Researcher: The target is a BON domain-containing protein from Jeongeupia, or possibly one domain of it: MKTRTKTVLIASLLSLGLYAQVASGASENSQSDAQIAKAANTALQQNKQLKSFGLRAVSDKGVLTLQGTVDTPSSGALAVAVASGVDGVRDIRSDMRLPGGPLKI

The starting binder is a nanobody: QVQLVESGGGLVQPGGSLRLSCVDSRSDIDYLATNWYRQAPGKERELVAALLLKGITIYADSVKGRFTISRDNAKNTVYLQMRDLKPEDTAVYYCNLILKDEDAPDPWGQGTQVTVSS

Here is the predicted structure of the unmutated complex.
Amino acid sequence: MKTRTKTVLIASLLSLGLYAQVASGASENSQSDAQIAKAANTALQQNKQLKSFGLRAVSDKGVLTLQGTVDTPSSGALAVAVASGVDGVRDIRSDMRLPGGPLKI
Amino acid sequence: QVQLVESGGGLVQPGGSLRLSCVDSRSDIDYLATNWYRQAPGKERELVAALLLKGITIYADSVKGRFTISRDNAKNTVYLQMRDLKPEDTAVYYCNLILKDEDAPDPWGQGTQVTVSS
């Protein structure tokens, strides 16, 4: 009666608890930028003037980068303005282009 | 419906300063951004500065460090403070709102002339 199920239970509980905590922490940080990017991409796809451009947004620590091609500088300004309304966005960078070349924003 | 009125343009020597104002006639309009554009003769209209939600600002590379966009909510006014002005800044400057309502046309001001000349 010296080697008990307590040792097995303690090891199981610690392993599960520790694994769950680590996974949750890493997932929350990744999902935070993933959640921002998903919301930004949804907003760009739902906007009547922007949805035809197929714009893409990526987030890195709340800095949102917009990518794709727009027809005019005004469409680029609209895309930036729409994306700025997404929760968690701290700053915006543009990597968008015009069909004929770079977009100056 | 929504009316924007620019003012503060004029003639200034190189190195000088001007502050443009854009007054919004309605304080109850939901918008995403206030923009300053400029258009020089024979050139396309270009974005100069934008004030976005959460105080995020965007500047054209040609004006970074010289121009500052700001807002006074009590006066429904957006400012473009221009410093160290150069001849290439000569243009008609327009303000514009980007509205949250996608079905409404985004309002534009009439423009104010800025001339930078010796």

How does it sit, numbering each chain sequentially?

Modeller: All structures and outcomes here are computed predictions, not measurements. The binder's L32 in CDR1, L52 in CDR2 and I98 in CDR3 cover a largely nonpolar target helix, from A77 to S84. In CDR2, K54 hydrogen-bonds to the target backbone at S84 and V86, while I56 and I58 reach the region around the target's D91 strand. In CDR3, E102 and D103 meet a target loop, where D103 forms a salt bridge with K48.

Researcher: What do E102P and P105E do together in CDR3?

Modeller: E102 rests against the target's N47 and hydrogen-bonds to its K48 backbone, while the binder's P105 has no lasting contact. The pair is predicted to diminish binding sharply. No reliable pose emerges. Moving a proline may reshape CDR3, but the two effects cannot be separated.

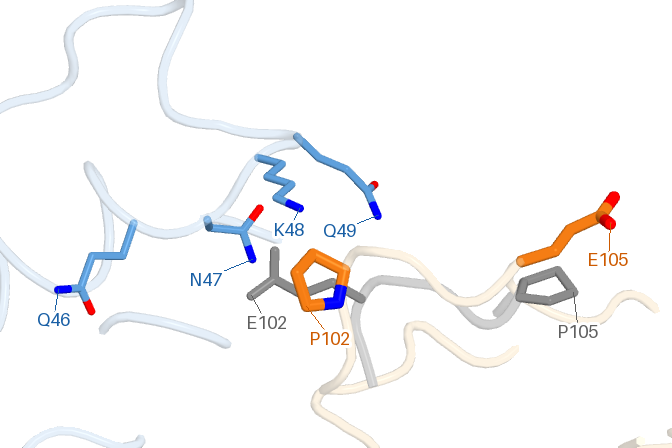
E102P and P105E near the target's Q46, N47, K48 and Q49, with old side chains gray, new ones orange and target residues blue. These views use one predicted model apiece and draw its polar contacts as dashes; some don't hold up in repeat predictions, and the text doesn't count them.

Researcher: What about A33F in CDR1?

Modeller: A33 only grazes the target's A81. With phenylalanine, computed binding goes far down. The binder has no dependable placement, perhaps because the ring needs more room than exists beside the helix.

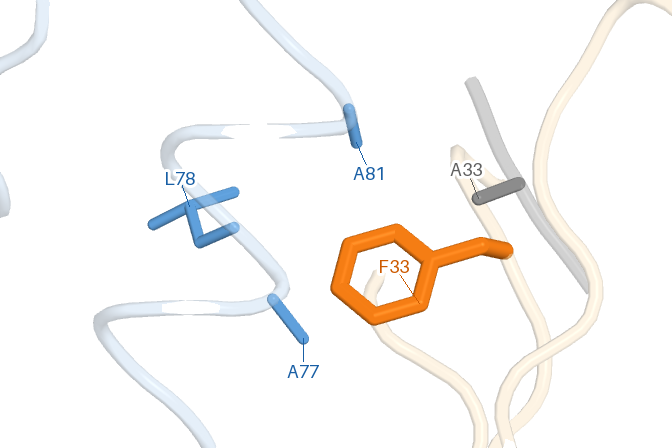
A33F beside the target's A77, L78 and A81.

Researcher: And I98L in CDR3?

Modeller: I98 lies against A77, L78 and A81 of the target helix. This design is much less likely to bind, by the model, and its pose is unresolved. Leucine is just as nonpolar but branches farther from the backbone, so exact shape seems to matter here.

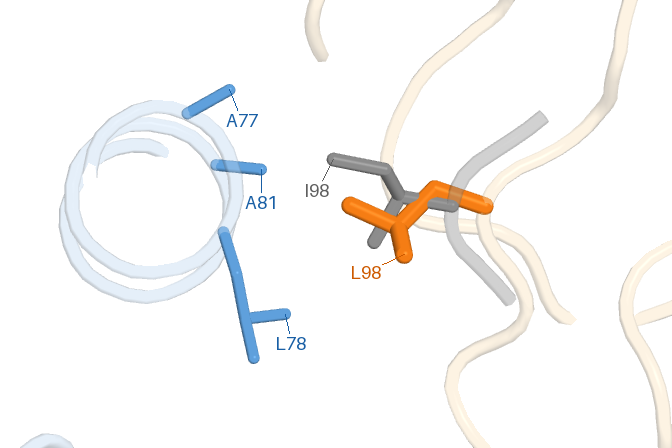
I98L with the target's A77, L78 and A81.

Researcher: How does I58K in CDR2 fare?

Modeller: I58 makes nonpolar contact with the target's V80 and I105. The replacement is predicted to boost binding, giving the best design so far. Lysine forms a salt bridge with the target's D91 and a hydrogen bond to its I92 backbone, so polar pairing along the strand may explain the gain. The binder's L53 also settles against the target's S84, while K54 loses its bond to the target's V86.

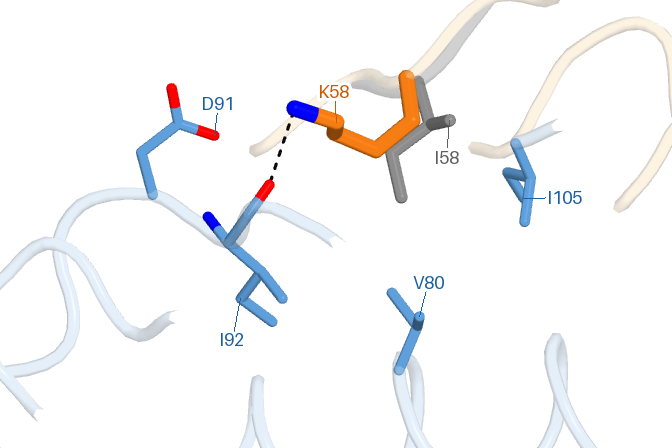
I58K among the target's V80, D91, I92 and I105.

Researcher: Keeping K58, what happens with T34R in CDR1 and D106N in CDR3?

Modeller: Neither old residue touches the target consistently. The design outperforms the best so far in silico, and both replacements carry forward. The new residues make no stable contact either, so the interface doesn't explain the gain, and neither can be credited alone.

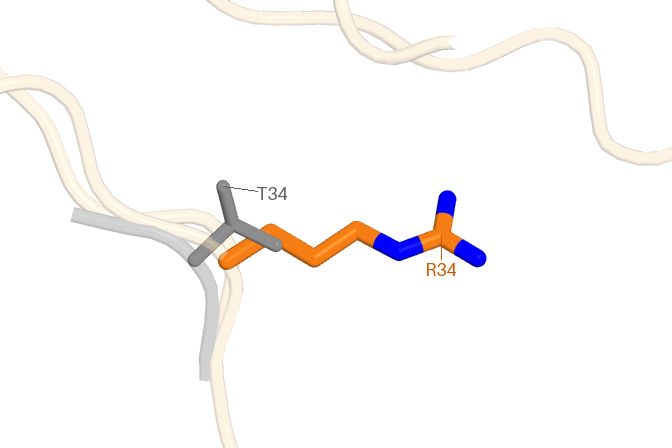
T34R, with no target residue close enough to draw.

Researcher: What if K58R follows?

Modeller: K58 pairs with the target's D91 and bonds to its I92 backbone. Computed binding stays about level, so lysine remains. Arginine gives up the salt bridge, but bonds to the backbone of the target's I92 and I105 and leans on I105, as does the binder's framework residue L47. These contacts may offset the loss.

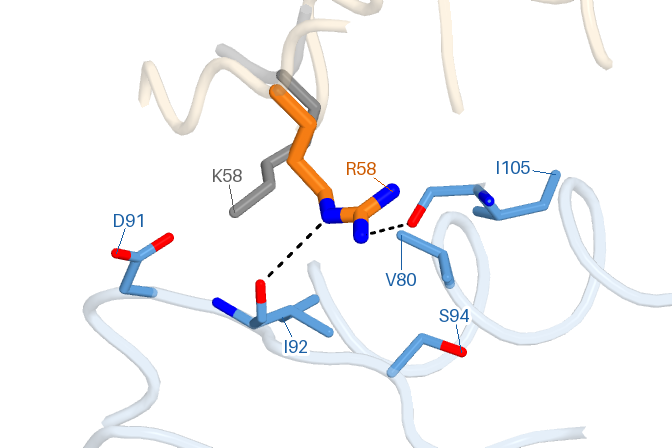
K58R with the target's V80, D91, I92, S94 and I105.

Researcher: What does L52Y do in CDR2?

Modeller: L52 sits on the target's V80, A81 and S84. Tyrosine makes the design less likely to bind, by the model, and is dropped. It touches the same residues, but the neighbouring L53 loses its backbone hydrogen bond and packing with the target's S84. The rigid ring may fit the helix less comfortably.

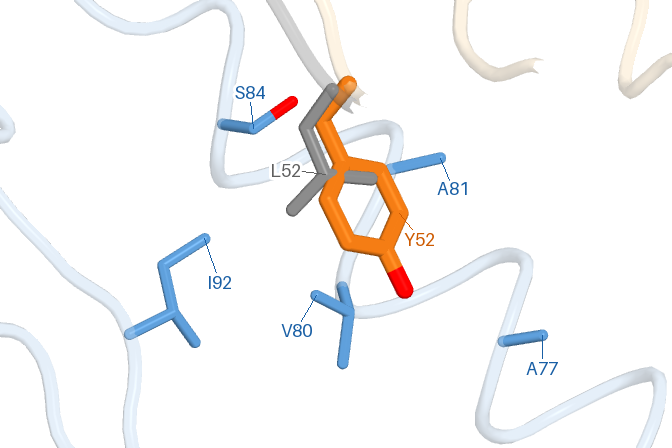
L52Y with the target's A77, V80, A81, S84 and I92.

Researcher: And L53Y in CDR2 with E102I?

Modeller: L53 covers the target's S84 and G85, with its backbone bonded to S84. E102 touches the target's N47 and hydrogen-bonds with K48 and Q49. This design underperforms badly in silico. Y53 merely brushes the target's S84 and G85, and I102 its Q46 and N47. The binder's L52 and I98 also lose some helix contact. Both sites appear to loosen, and either replacement could be responsible.

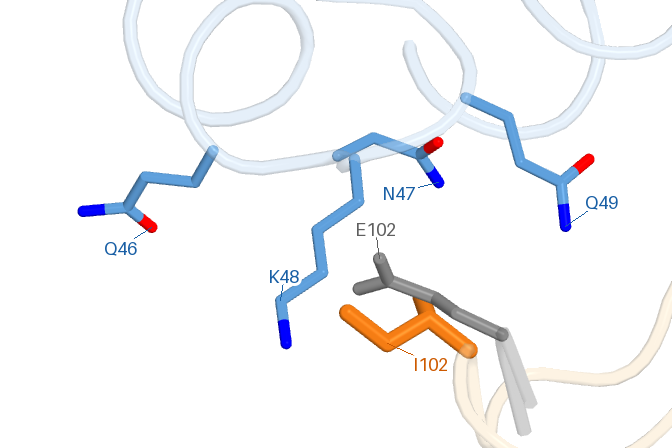
E102I near the target's Q46, N47, K48 and Q49.

Researcher: How about L32V in CDR1 together with K58R?

Modeller: L32 rests on the target's A81 and V82, and K58 holds its D91 and I92. Computed binding goes down steeply. R58 again bonds to the target's I92 and I105 backbone, while the shorter V32 reaches A81 but not V82. Since K58R alone is neutral, the valine is the likely cause.

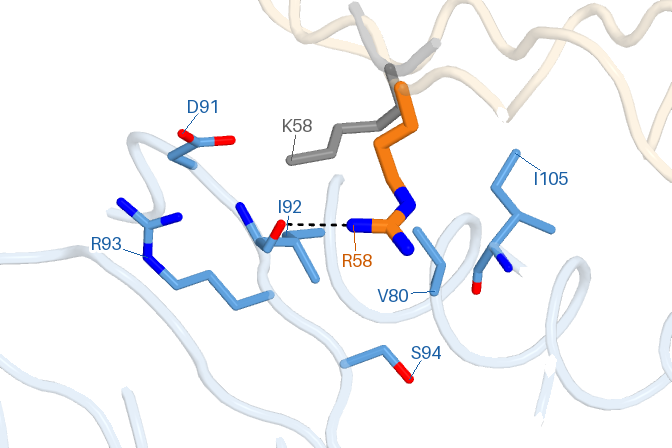
K58R with the target's V80, D91, I92, R93, S94 and I105.

Researcher: What about L52M?

Modeller: The leucine lies across the target's V80, A81 and S84. Methionine is predicted to leave binding essentially unchanged, and leucine stays. M52 covers the same patch. The binder's L53 lets go of the target's S84, as with tyrosine, but now I56 touches S84 and K54 bonds to the target's G85 backbone. A flexible chain may permit compensation that a ring does not.

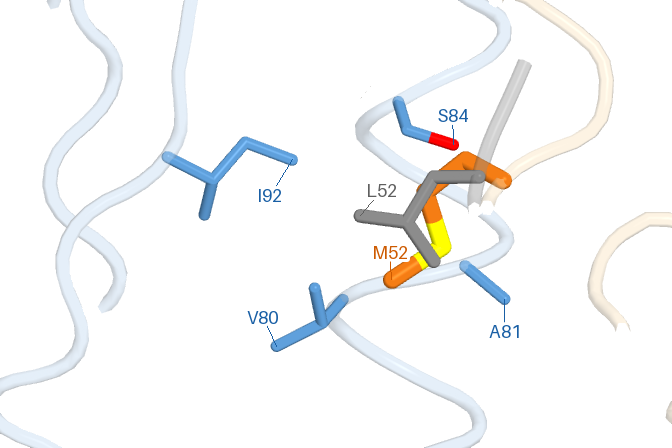
L52M against the target's V80, A81, S84 and I92.

Researcher: How does Y31K in CDR1 compare?

Modeller: Y31 has no persistent contact with the target. With lysine, computed binding goes up, and this becomes the best design so far. K31 makes no regular contact either, so the contacts leave the improvement unexplained.

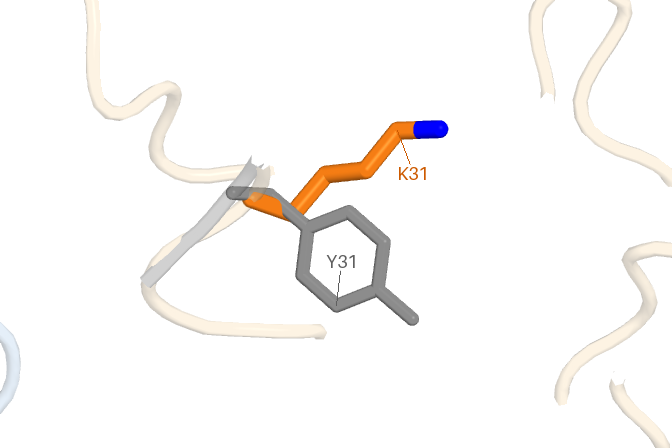
Y31K, with no target residue near enough to show.

Researcher: With K31 in place, what do I56E and K58I do?

Modeller: I56 lies against the target's R90 and D91, and K58 bonds with its D91 and I92. The pair is predicted to diminish binding greatly, and no trustworthy pose results. Placing a negative charge near the target's D91 while removing its positive partner could be repulsive, though neither replacement is isolated.

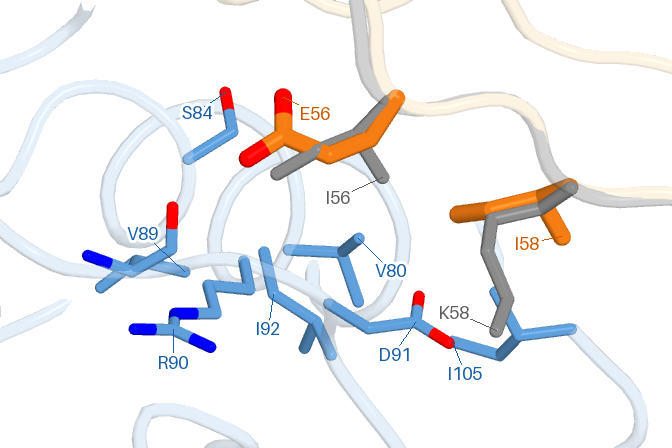
I56E and K58I, laid onto the earlier design's pose, with the target's V80, S84, V89, R90, D91, I92 and I105.

Researcher: And I98K with E102S?

Modeller: I98 contacts the target's A77, L78 and A81, while E102 engages its N47, K48 and Q49. By the model, this design is far less likely to bind. It finds no convincing position. A charge on that nonpolar patch is plausibly costly, and even leucine is poorly tolerated at 98, but the serine may contribute.

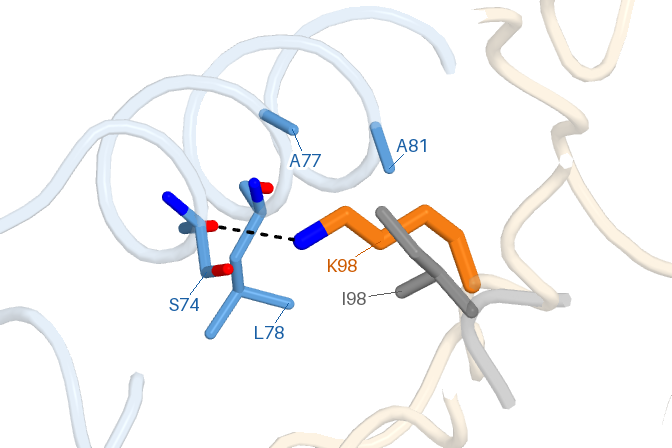
I98K with the target's S74, A77, L78 and A81.

Researcher: What happens with L53W?

Modeller: L53 covers the target's S84 and G85 and bonds to S84 through its backbone. Tryptophan underperforms in silico by a wide margin. It touches only the target's G85, which the binder's K54 no longer rests against. The bulky ring probably keeps the loop from seating at the helix end.

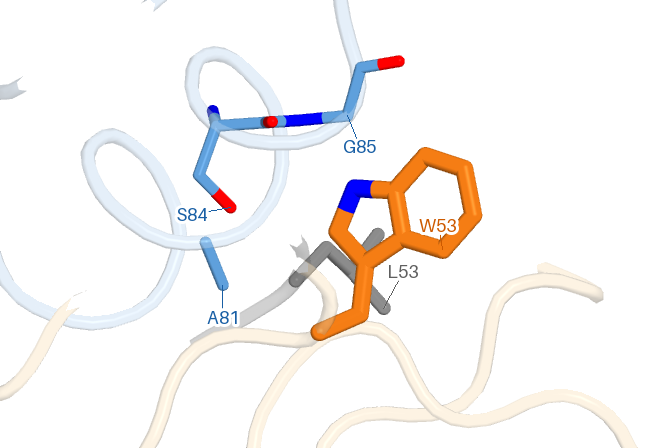
L53W near the target's A81, S84 and G85.

Researcher: What about K58I combined with E102P?

Modeller: K58 bonds with the target's D91 and I92, and E102 with its K48 and Q49. The design is more likely to bind, by the model, and becomes the best so far. The pose shifts. I58 nestles against the target's V80, I92 and I105, and P102 keeps just the backbone bond to Q49. The binder's L47 reaches the target's A77 and K54 bonds to its S84 and V86 backbone, while L32 largely leaves the helix. Proline may stiffen CDR3 in a way that suits this fit, but neither replacement earns sole credit. Each also appears in a poorly faring pair, so context evidently matters.

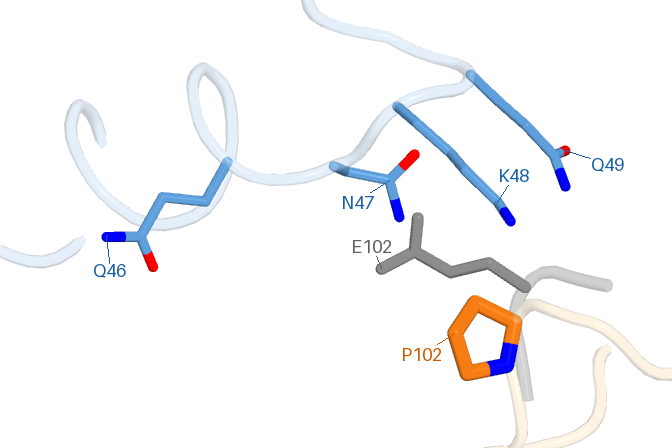
E102P beside the target's Q46, N47, K48 and Q49.

Researcher: From there, what do L32F and L53Y do?

Modeller: L32 now only skims the target's A81, V82 and S84, while L53 touches and bonds to S84. Computed binding goes down heavily. F32 contacts the target's A81 and V82, Y53 its S84 and G85, and K54 gains a salt bridge with its D87. However, the backbone bond from 53 to the target's S84 disappears, and the binder's L47, L52 and K54 each lose contact along the helix. This fits the other results for rings at 53, though F32 may share the blame.

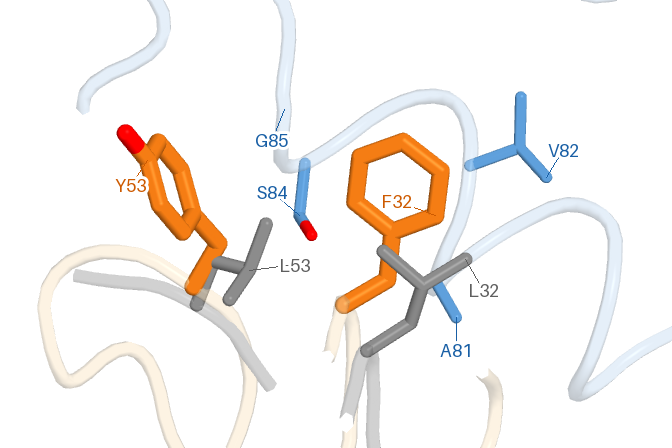
L32F and L53Y with the target's A81, V82, S84 and G85.

Researcher: Which design is best overall?

Modeller: It carries Y31K, T34R, E102P and D106N, with 58 back to isoleucine: QVQLVESGGGLVQPGGSLRLSCVDSRSDIDKLARNWYRQAPGKERELVAALLLKGITIYADSVKGRFTISRDNAKNTVYLQMRDLKPEDTAVYYCNLILKDPDAPNPWGQGTQVTVSS

It far outperforms the start in silico, and its predicted interface is confident.

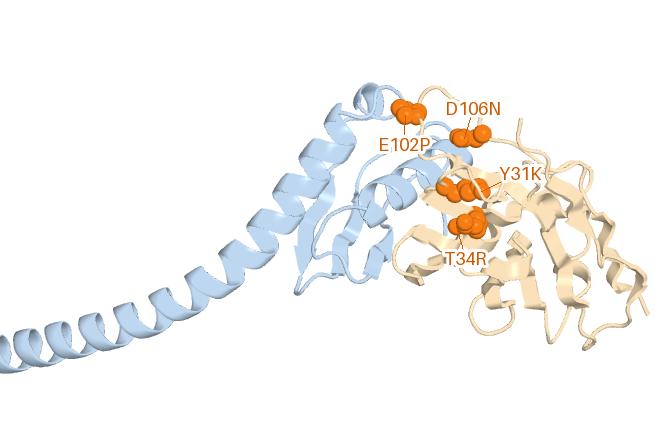
The whole final complex, target pale blue and binder pale orange, with side chains that differ from the start as orange spheres.

Researcher: So what does this target want from a binder?

Modeller: The predictions favor closely fitting aliphatic side chains along the target helix: isoleucine at the binder's 98, leucine or methionine at 52, and leucine at 53 and framework position 47. Beside the target's strand, they favor isoleucine at the binder's 56, while 58 accepts a positive side chain or, alongside P102, isoleucine.

Polar contacts secure the edges. The binder's L53 bonds to the target's S84, K54 to the S84 and V86 backbone, D61 to the K104 backbone and P102 to Q49, while D103 pairs with K48. The predictions also favor the binder's K31 and the R34 and N106 pair, for reasons the contacts don't reveal.

They disfavor aromatic rings at the binder's 33, 52 and 53, reshaping 98, and probably shortening 32 or placing an acid at 56.